# Mutating a minibinder against sulfurtransferase TusE

The target was sulfurtransferase TusE from an unclassified Bacteroidota, possibly a single domain of it: MPTIKIENRVFEVDDEGFLIRPEIWDKEVARLFAKYDGIEEMNDKHWAVINTIRRNFEEKGNAPKIRDLCKATGLRLREIYELFPLGPARGACRVAGLPKTDGCI

The starting minibinder had 86 residues: NLNEDEFDPDEAYEASELEEYLEEALKNKDPELIEKVLEAIMFQIVAKFDKVKELIEKRKEYKKKGMPEIVLEMFDFLIKIKKKNQ

Here is the predicted structure of the unmutated complex.
């Protein structure tokens, strides 16, 4: 089983780094995954993106489409990439704790 | 801010139409329209091209085609970001 270690915690992830068990996700897990990606501190815009993705996943079972994410947050596509250098899929959806198989952007 | 009525990002535009919108926006120095049209172009690019090598090759093609520098800078941004994923 692939794992990653971030600080003192070990997480089960798939071969692309997505959390296997999305139910263990919380805001501390998000901060750890973001830090692993080089995002030292998440600001209000980071959290707006993460919260939008989590709401969509919890309500509909999948990630929002990227246009819907931009619309809901009021952020441009370029701004999403500036906030999450790994992009909306491997960056934002992974930090939001979505499993890959649930239609990540 | 996505409330601008001058350009509908949900409408399907051909690449040549986006180029015309961009030329007009640049000529008129309309920063809001420039940003919206660039975003539409960026959506098309990221939908078609995933890997750094693909982006580098397409940037070369766009430069030969005479695309505005601001479009080439968009490719540079995407290339830089995606290199950090490697």
């Amino acid at each position: 089983m692939p794992t990653i270690k971030i600080e003192n915690r070990v997480f089960e992830v798939d071969d692309e780094g997505f959390l296997i068990r999305p139910e263990i996700w919380d805001k501390e897990v998000a901060r750890l995954f973001a830090k692993y990606d080089g995002i030292e501190e998440m600001n209000d815009k980071h959290w707006a993106v993460i919260n939008t993705i989590r709401r969509n996943f919890e309500e509909k079972g999948n990630a929002p489409k990227i246009r819907d994410l931009c619309k809901a947050t009021g952020l441009r596509l370029r701004e999403i990439y500036e906030l999450f250098p790994l992009g909306p899929a491997r960056g934002a959806c992974r930090v939001a704790g979505l499993p890959k198989t649930d239609g990540c952007i | 801010n996505l409330n601008e009525d001058e350009f509908d990002p949900d409408e399907a535009y051909e690449a040549s139409e986006l180029e015309e919108y961009l030329e007009e926006a640049l000529k008129n120095k309309d920063p809001e329209l420039i940003e919206k049209v660039l975003e539409a172009i960026m959506f098309q690019i990221v939908a078609k091209f995933d890997k750094v090598k693909e982006l580098i090759e397409k940037r070369k093609e766009y430069k030969k085609k005479g695309m505005p520098e601001i479009v080439l800078e968009m490719f540079d941004f995407l290339i830089k970001i995606k290199k950090k994923n490697q």

The target site combined helical residues (Ile66, Arg67, Leu77, Arg78, Tyr81, Glu82) with loop residues (Arg76, Pro85, Leu86). The binder met it with Glu35, Glu39, Met42 and Phe43 from helix 3, and Phe77, Ile81 and Asn85 from helix 5.

All structures and binding effects here were predicted, not measured. Each mutant was made from, and compared with, the best binder so far, called the incumbent.

## Mutant 1

Met42 to Trp was predicted to bind worse. The methionine, in helix 3, had rested against the target's Leu77, Arg78 and Tyr81. The mutant could not be placed reliably, perhaps because a rigid indole did not fit where a flexible chain had.

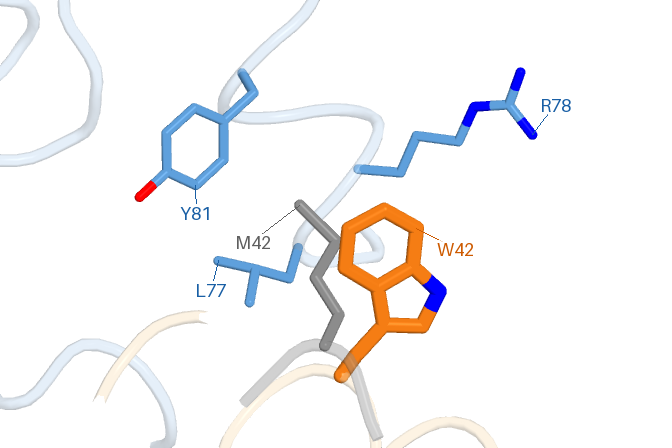
Met42 to Trp beside target Leu77, Arg78 and Tyr81, with the old side chain gray, the new orange and target residues blue. Dashes in these pictures mark polar contacts in a single prediction; only those that persist from model to model count as bonds in the text.

## Mutant 2

Met42 to Val with Phe43 to Tyr was expected to lower affinity sharply. Phe43 had lain against target Ile66, Arg67 and Leu77. No dependable pose emerged; either valine's shorter reach or tyrosine's added hydroxyl could have been responsible.

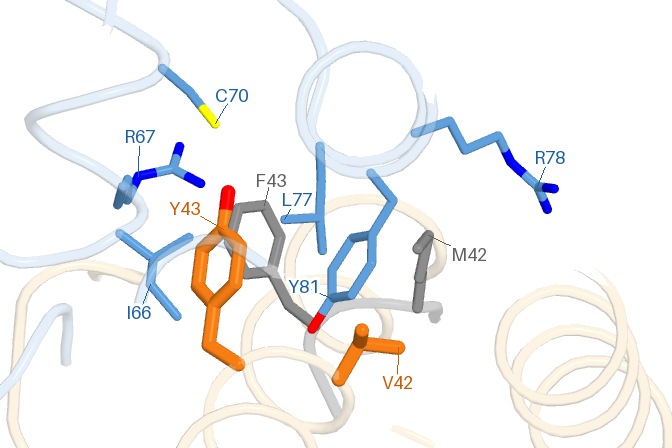
Met42 to Val and Phe43 to Tyr with target Ile66, Arg67, Cys70, Leu77, Arg78 and Tyr81.

## Mutant 3

In silico, combining Leu2 to Asp with Met42 to Val left affinity far below the incumbent's. The binding mode became uncertain. Leu2, in helix 1, had made no lasting target contact, so suspicion fell on the recurring valine, although it was never tested alone.

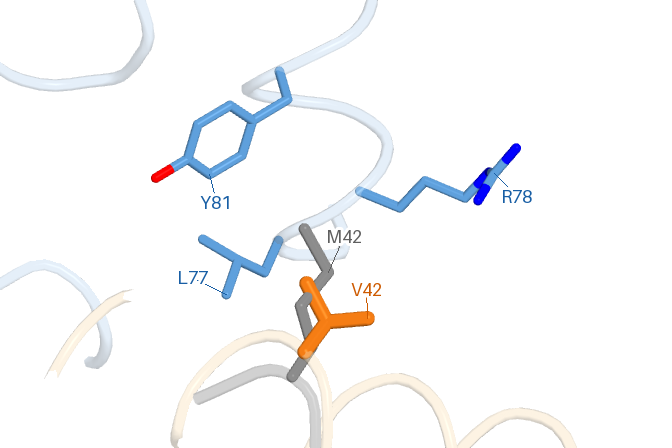
Met42 to Val, overlaid on the earlier pose, with target Leu77, Arg78 and Tyr81.

## Mutant 4

For Glu39 to Asp with Phe77 to Tyr, the prediction was weaker binding. Glu39 had touched target Arg76 and Leu77, hydrogen-bonding to the latter's backbone; the binder's Phe77 had covered target Arg78, Tyr81 and Glu82. With both altered and no trustworthy pose, the cause remained open.

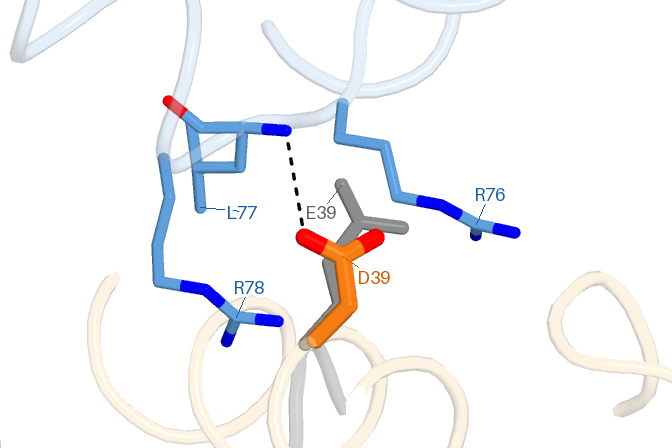
Glu39 to Asp with target Arg76, Leu77 and Arg78.

## Mutant 5

Pro9 to Glu with Asp10 to Ser was expected to raise affinity. Both original loop residues had grazed target Arg67. Glu9 still did, while Ser10 made no persistent contact, so the contacts did not explain the gain. This mutant became the incumbent.

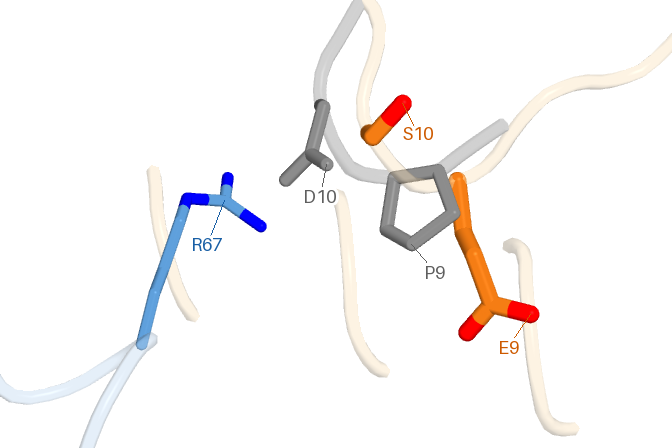
Pro9 to Glu and Asp10 to Ser near target Arg67.

## Mutant 6

In silico, Met42 to Phe reduced affinity greatly and left no reliable pose. Like tryptophan, phenylalanine was hydrophobic but inflexible, suggesting that the surface formed by target Leu77, Arg78 and Tyr81 selected for shape as well as oiliness.

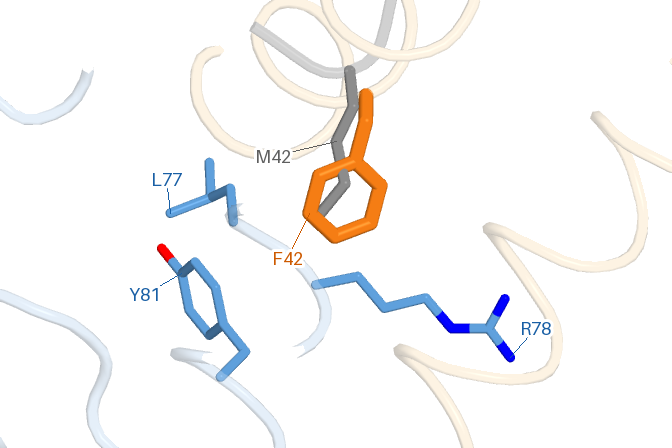
Met42 to Phe with target Leu77, Arg78 and Tyr81.

## Mutant 7

Ala12 to Asp with Met42 to Phe drew a prediction of much worse binding. Ala12, in a loop, had no regular target partner, and the mutant's placement was unresolved. Phe42 alone had already produced such a loss, so this said little about Asp12.

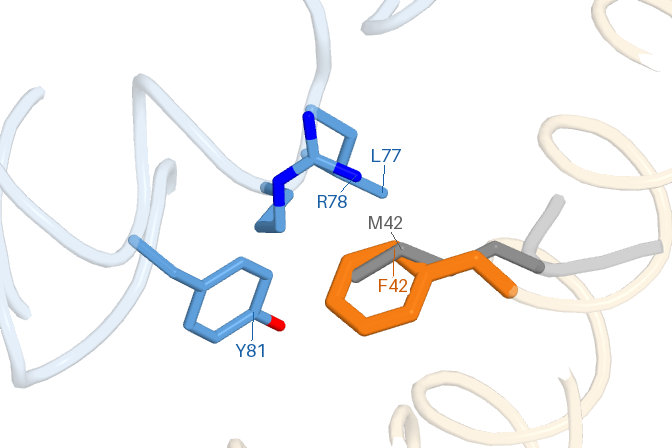
Met42 to Phe alongside target Leu77, Arg78 and Tyr81.

## Mutant 8

Val46 to Met with Phe77 to Asp was expected to weaken binding severely. Val46, in helix 3, had only brushed target Leu77 and Tyr81. No credible pose remained. Replacing a packed ring with a carboxylate near target Glu82 seemed the likelier cause, but was not isolated.

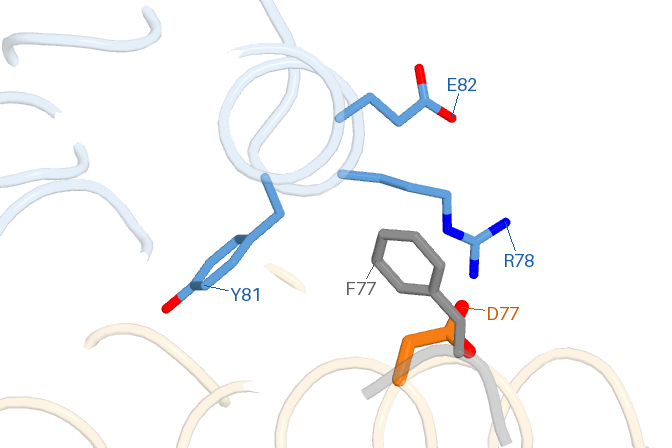
Phe77 to Asp with target Arg78, Tyr81 and Glu82.

## Mutant 9

With Phe43 to Lys and Asn85 to Tyr, computed affinity declined steeply. The incumbent's Phe43 had contacted target Ile66, Arg67, Cys70 and Leu77, and its Asn85 had touched target Leu86. The mutant's pose was doubtful. Lysine plausibly clashed with a largely nonpolar patch beside an arginine, though the bulky tyrosine may have contributed.

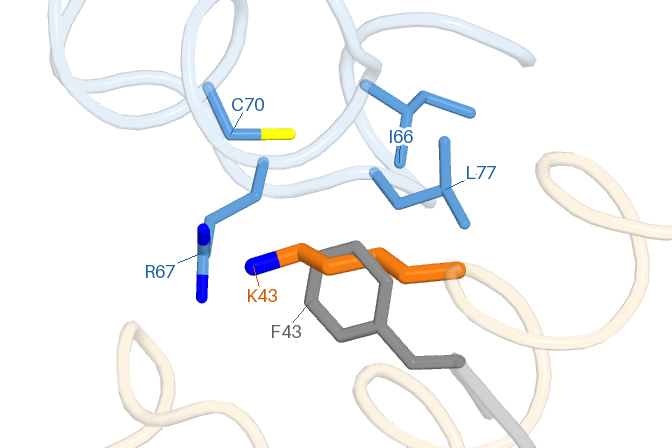
Phe43 to Lys with target Ile66, Arg67, Cys70 and Leu77.

## Mutant 10

Phe43 to Ile was predicted to bind worse. The smaller side chain kept target Ile66 but lost Arg67, Cys70 and Leu77. The binder's Glu35 also stopped packing against target Arg76. A new hydrogen bond from binder Asn85 to the backbone of target Pro85 apparently did not compensate.

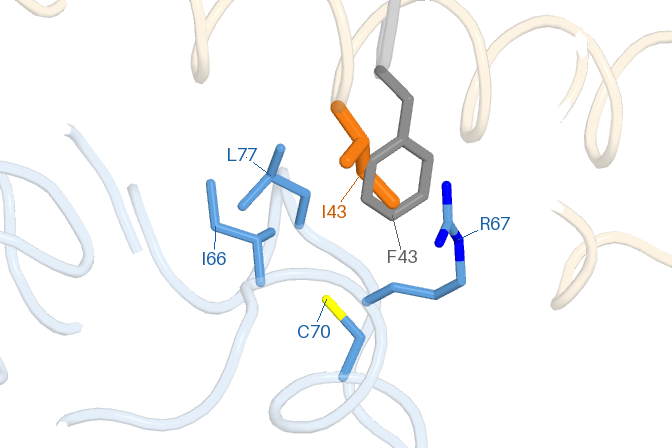
Phe43 to Ile with target Ile66, Arg67, Cys70 and Leu77.

## Mutant 11

Ala12 to Asp with Glu39 to Asn was expected to strengthen binding. Asn39 no longer packed against target Leu77, but retained the hydrogen bond to its backbone and the contact with Arg76, so a neutral amide could serve there. Asp12 found no stable partner, while binder Asn85 gained a hydrogen bond to the backbone of target Pro85. Neither mutation could be credited alone, and both were carried forward.

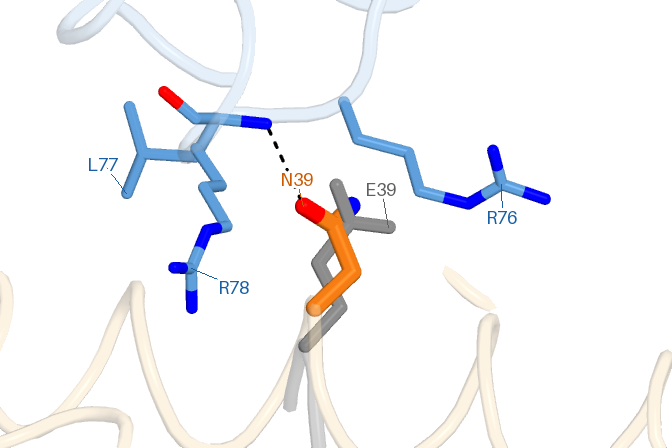
Glu39 to Asn with target Arg76, Leu77 and Arg78.

## Mutant 12

In silico, Met74 to Val with Phe77 to Tyr fell far short of the incumbent's affinity. Met74, in helix 5, had just reached target Arg78. As with the earlier Tyr77 mutant, no firm pose emerged, hinting that the hydroxyl was poorly accommodated, although both mutants carried a second change.

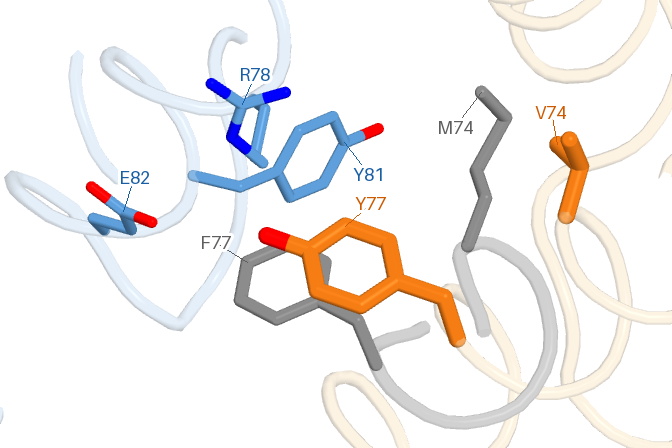
Met74 to Val and Phe77 to Tyr with target Arg78, Tyr81 and Glu82.

## Mutant 13

For Phe77 to His with Ile81 to Gly, the forecast was much weaker binding, with no settled pose. The binder's Ile81 had leaned on target Tyr81 and Pro85. Glycine removed that side chain and may have destabilized helix 5, while histidine made the neighbouring ring smaller and more polar.

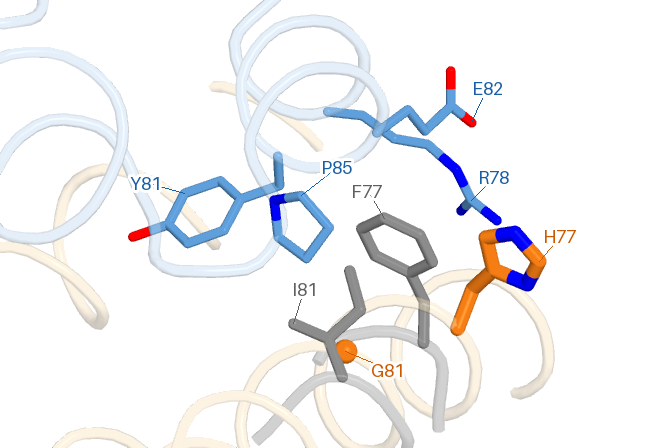
Phe77 to His and Ile81 to Gly, overlaid on the earlier pose, with target Arg78, Tyr81, Glu82 and Pro85.

## Mutant 14

Phe43 to Leu with Val46 to Ile was expected to lower affinity considerably. Leu43 kept target Ile66, Arg67 and Leu77 but lost Cys70; Ile46 kept target Leu77 but lost Tyr81. Binder Met42, Phe77 and Ile81 separated from target Tyr81, Glu82 and Pro85, respectively. Although binder Ser10 gained contact with target Lys71, these conservative mutations seemed to have unseated both helices.

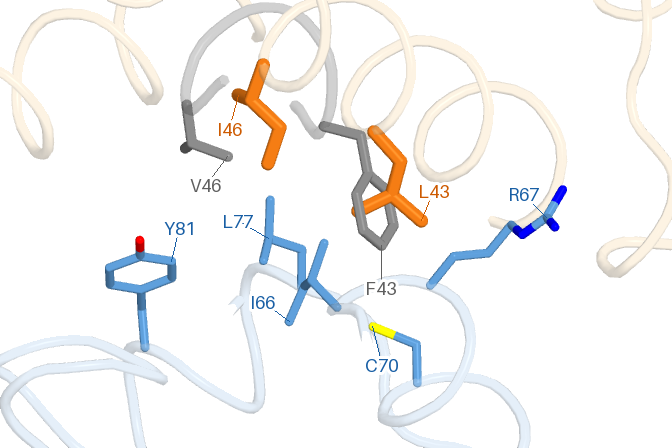
Phe43 to Leu and Val46 to Ile with target Ile66, Arg67, Cys70, Leu77 and Tyr81.

## Mutant 15

With Ser10 to Thr and Glu73 to Met, modelled affinity dropped markedly. Thr10 gained a backbone hydrogen bond to target Arg67, but uncharged Met73, in helix 5, gave up the glutamate's salt bridge with target Arg78. The lost charge pair may have outweighed the new bond.

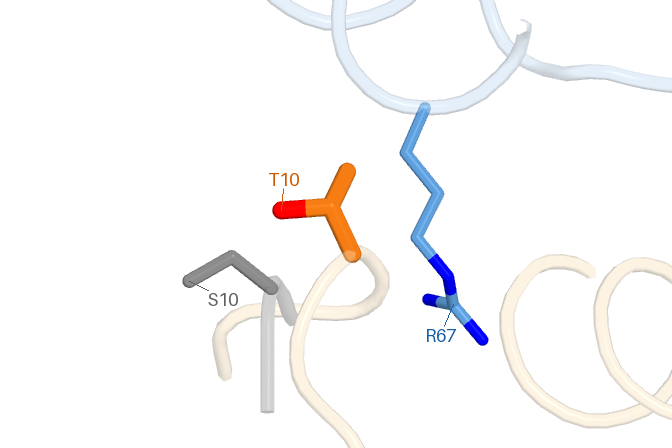
Ser10 to Thr near target Arg67.

## Mutant 16

Ile81 to Phe was predicted to bind better. The ring kept target Tyr81 and exchanged Pro85 for Leu86 and Gly87. Its broader reach across the target loop probably outweighed the loss of packing between binder Val46 and target Tyr81. Phe81 joined the incumbent.

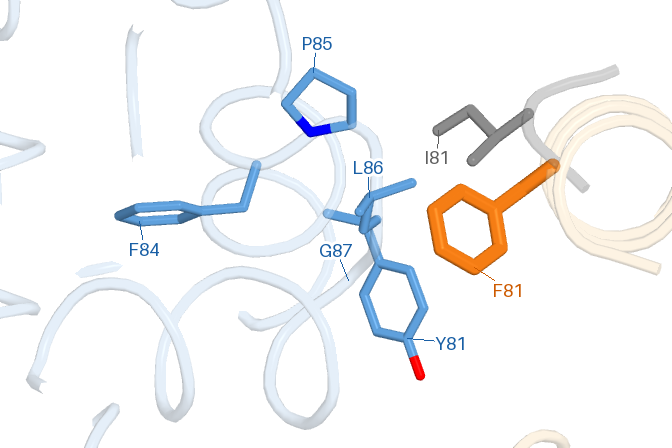
Ile81 to Phe with target Tyr81, Phe84, Pro85, Leu86 and Gly87.

## Mutant 17

Phe43 to Asp with Phe77 to His was expected to cut affinity drastically. Polar groups replaced the rings that had covered the target's Ile66 and Tyr81 patches, and the complex could not be modelled with confidence. Lost hydrophobic packing at either position could have explained this.

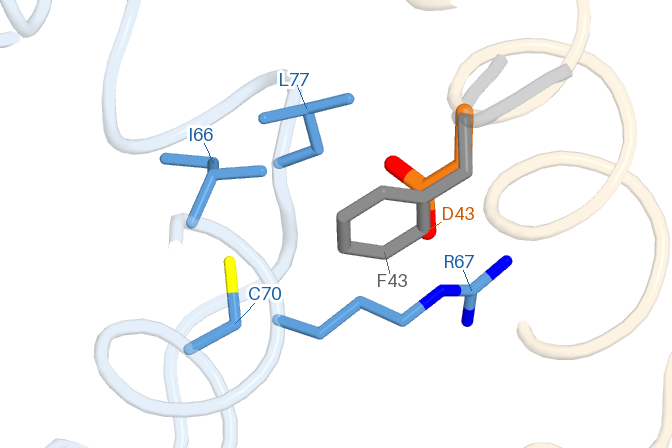
Phe43 to Asp, overlaid on the earlier pose, with target Ile66, Arg67, Cys70 and Leu77.

## Mutant 18

In silico, Asn85 to Glu bound far less well than the incumbent. Asparagine had hydrogen-bonded to the backbone of target Pro85 and packed against Leu86; glutamate merely skimmed target Tyr81, Leu86, Gly87 and Arg90. Binder Phe81 lost target Leu86 and Gly87, and binder Glu73 lost its salt bridge with target Arg78. A carboxylate cannot donate a hydrogen bond, which may have loosened helix 5.

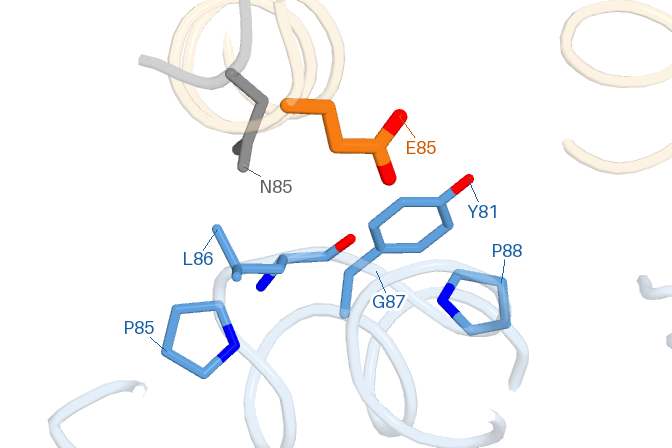
Asn85 to Glu with target Tyr81, Pro85, Leu86, Gly87 and Pro88.

## Mutant 19

For Glu35 to Asp with Phe43 to Ile, the prediction was stronger binding. Glu35 had by then only grazed target Arg76, whereas Asp35 packed against it and formed a salt bridge. Ile43 held target Ile66 and Arg67, giving up Cys70 and Leu77, and binder Asp12 gained a salt bridge with Arg67. Since Ile43 alone had fared worse earlier, its acceptance probably depended on Asp35 or the intervening mutations. Both changes were kept.

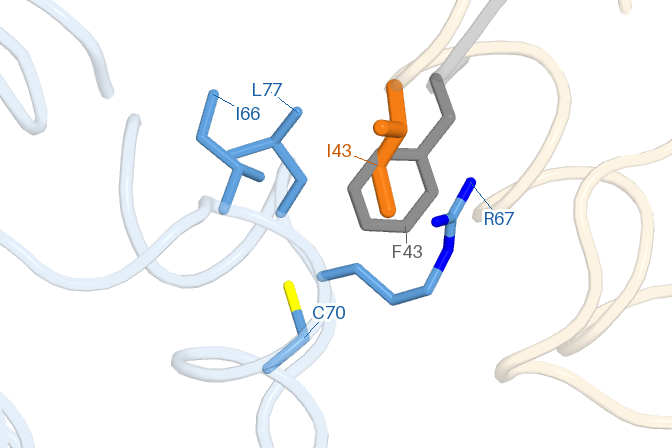
Phe43 to Ile against target Ile66, Arg67, Cys70 and Leu77.

## The resulting design

Mutant 19 was the best overall, with a confidently modelled interface and predicted binding far better than the starting design's. It carried Glu9, Ser10, Asp12, Asp35, Asn39, Ile43 and Phe81.

Its sequence was: NLNEDEFDESEDYEASELEEYLEEALKNKDPELIDKVLNAIMIQIVAKFDKVKELIEKRKEYKKKGMPEIVLEMFDFLIKFKKKNQ

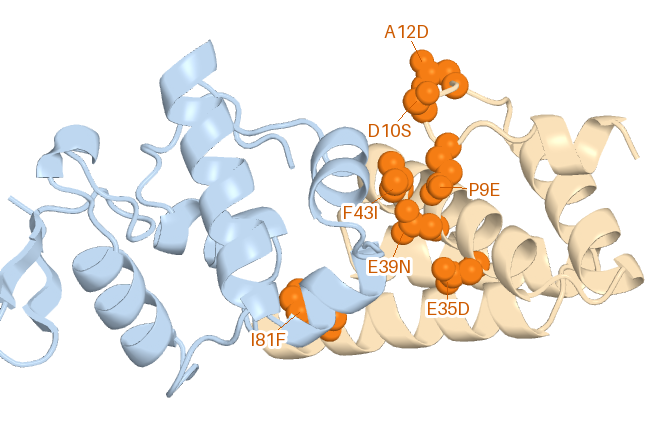
The final complex, with target pale blue, binder pale orange and side chains that differ from the start as orange spheres.

## What the predictions favored

The predictions favored a hydrophobic centre. Flexible Met42 lay against target Leu77, Arg78 and Tyr81, with binder Phe77, Val46 and Leu78 also meeting Tyr81. The binder's larger Phe81 extended this surface over target Pro85, Leu86 and Gly87. Binder position 43 suited a nonpolar side chain against target Ile66 and Arg67, either phenylalanine or isoleucine depending on its surroundings.

Around that centre, the favored design paired acids with arginines: binder Glu9 and Asp35 with target Arg76, and binder Asp12 with target Arg67. Short amides, the binder's Asn39 and Asn85, hydrogen-bonded to the target backbone at Leu77 and Pro85.

The clearest things to avoid in the binder were aromatic rings at 42 and glutamate at 85. Paired mutations also argued, less directly, against valine at 42, charge at 43, polar replacements at 77, glycine at 81 and removing the acid at 73.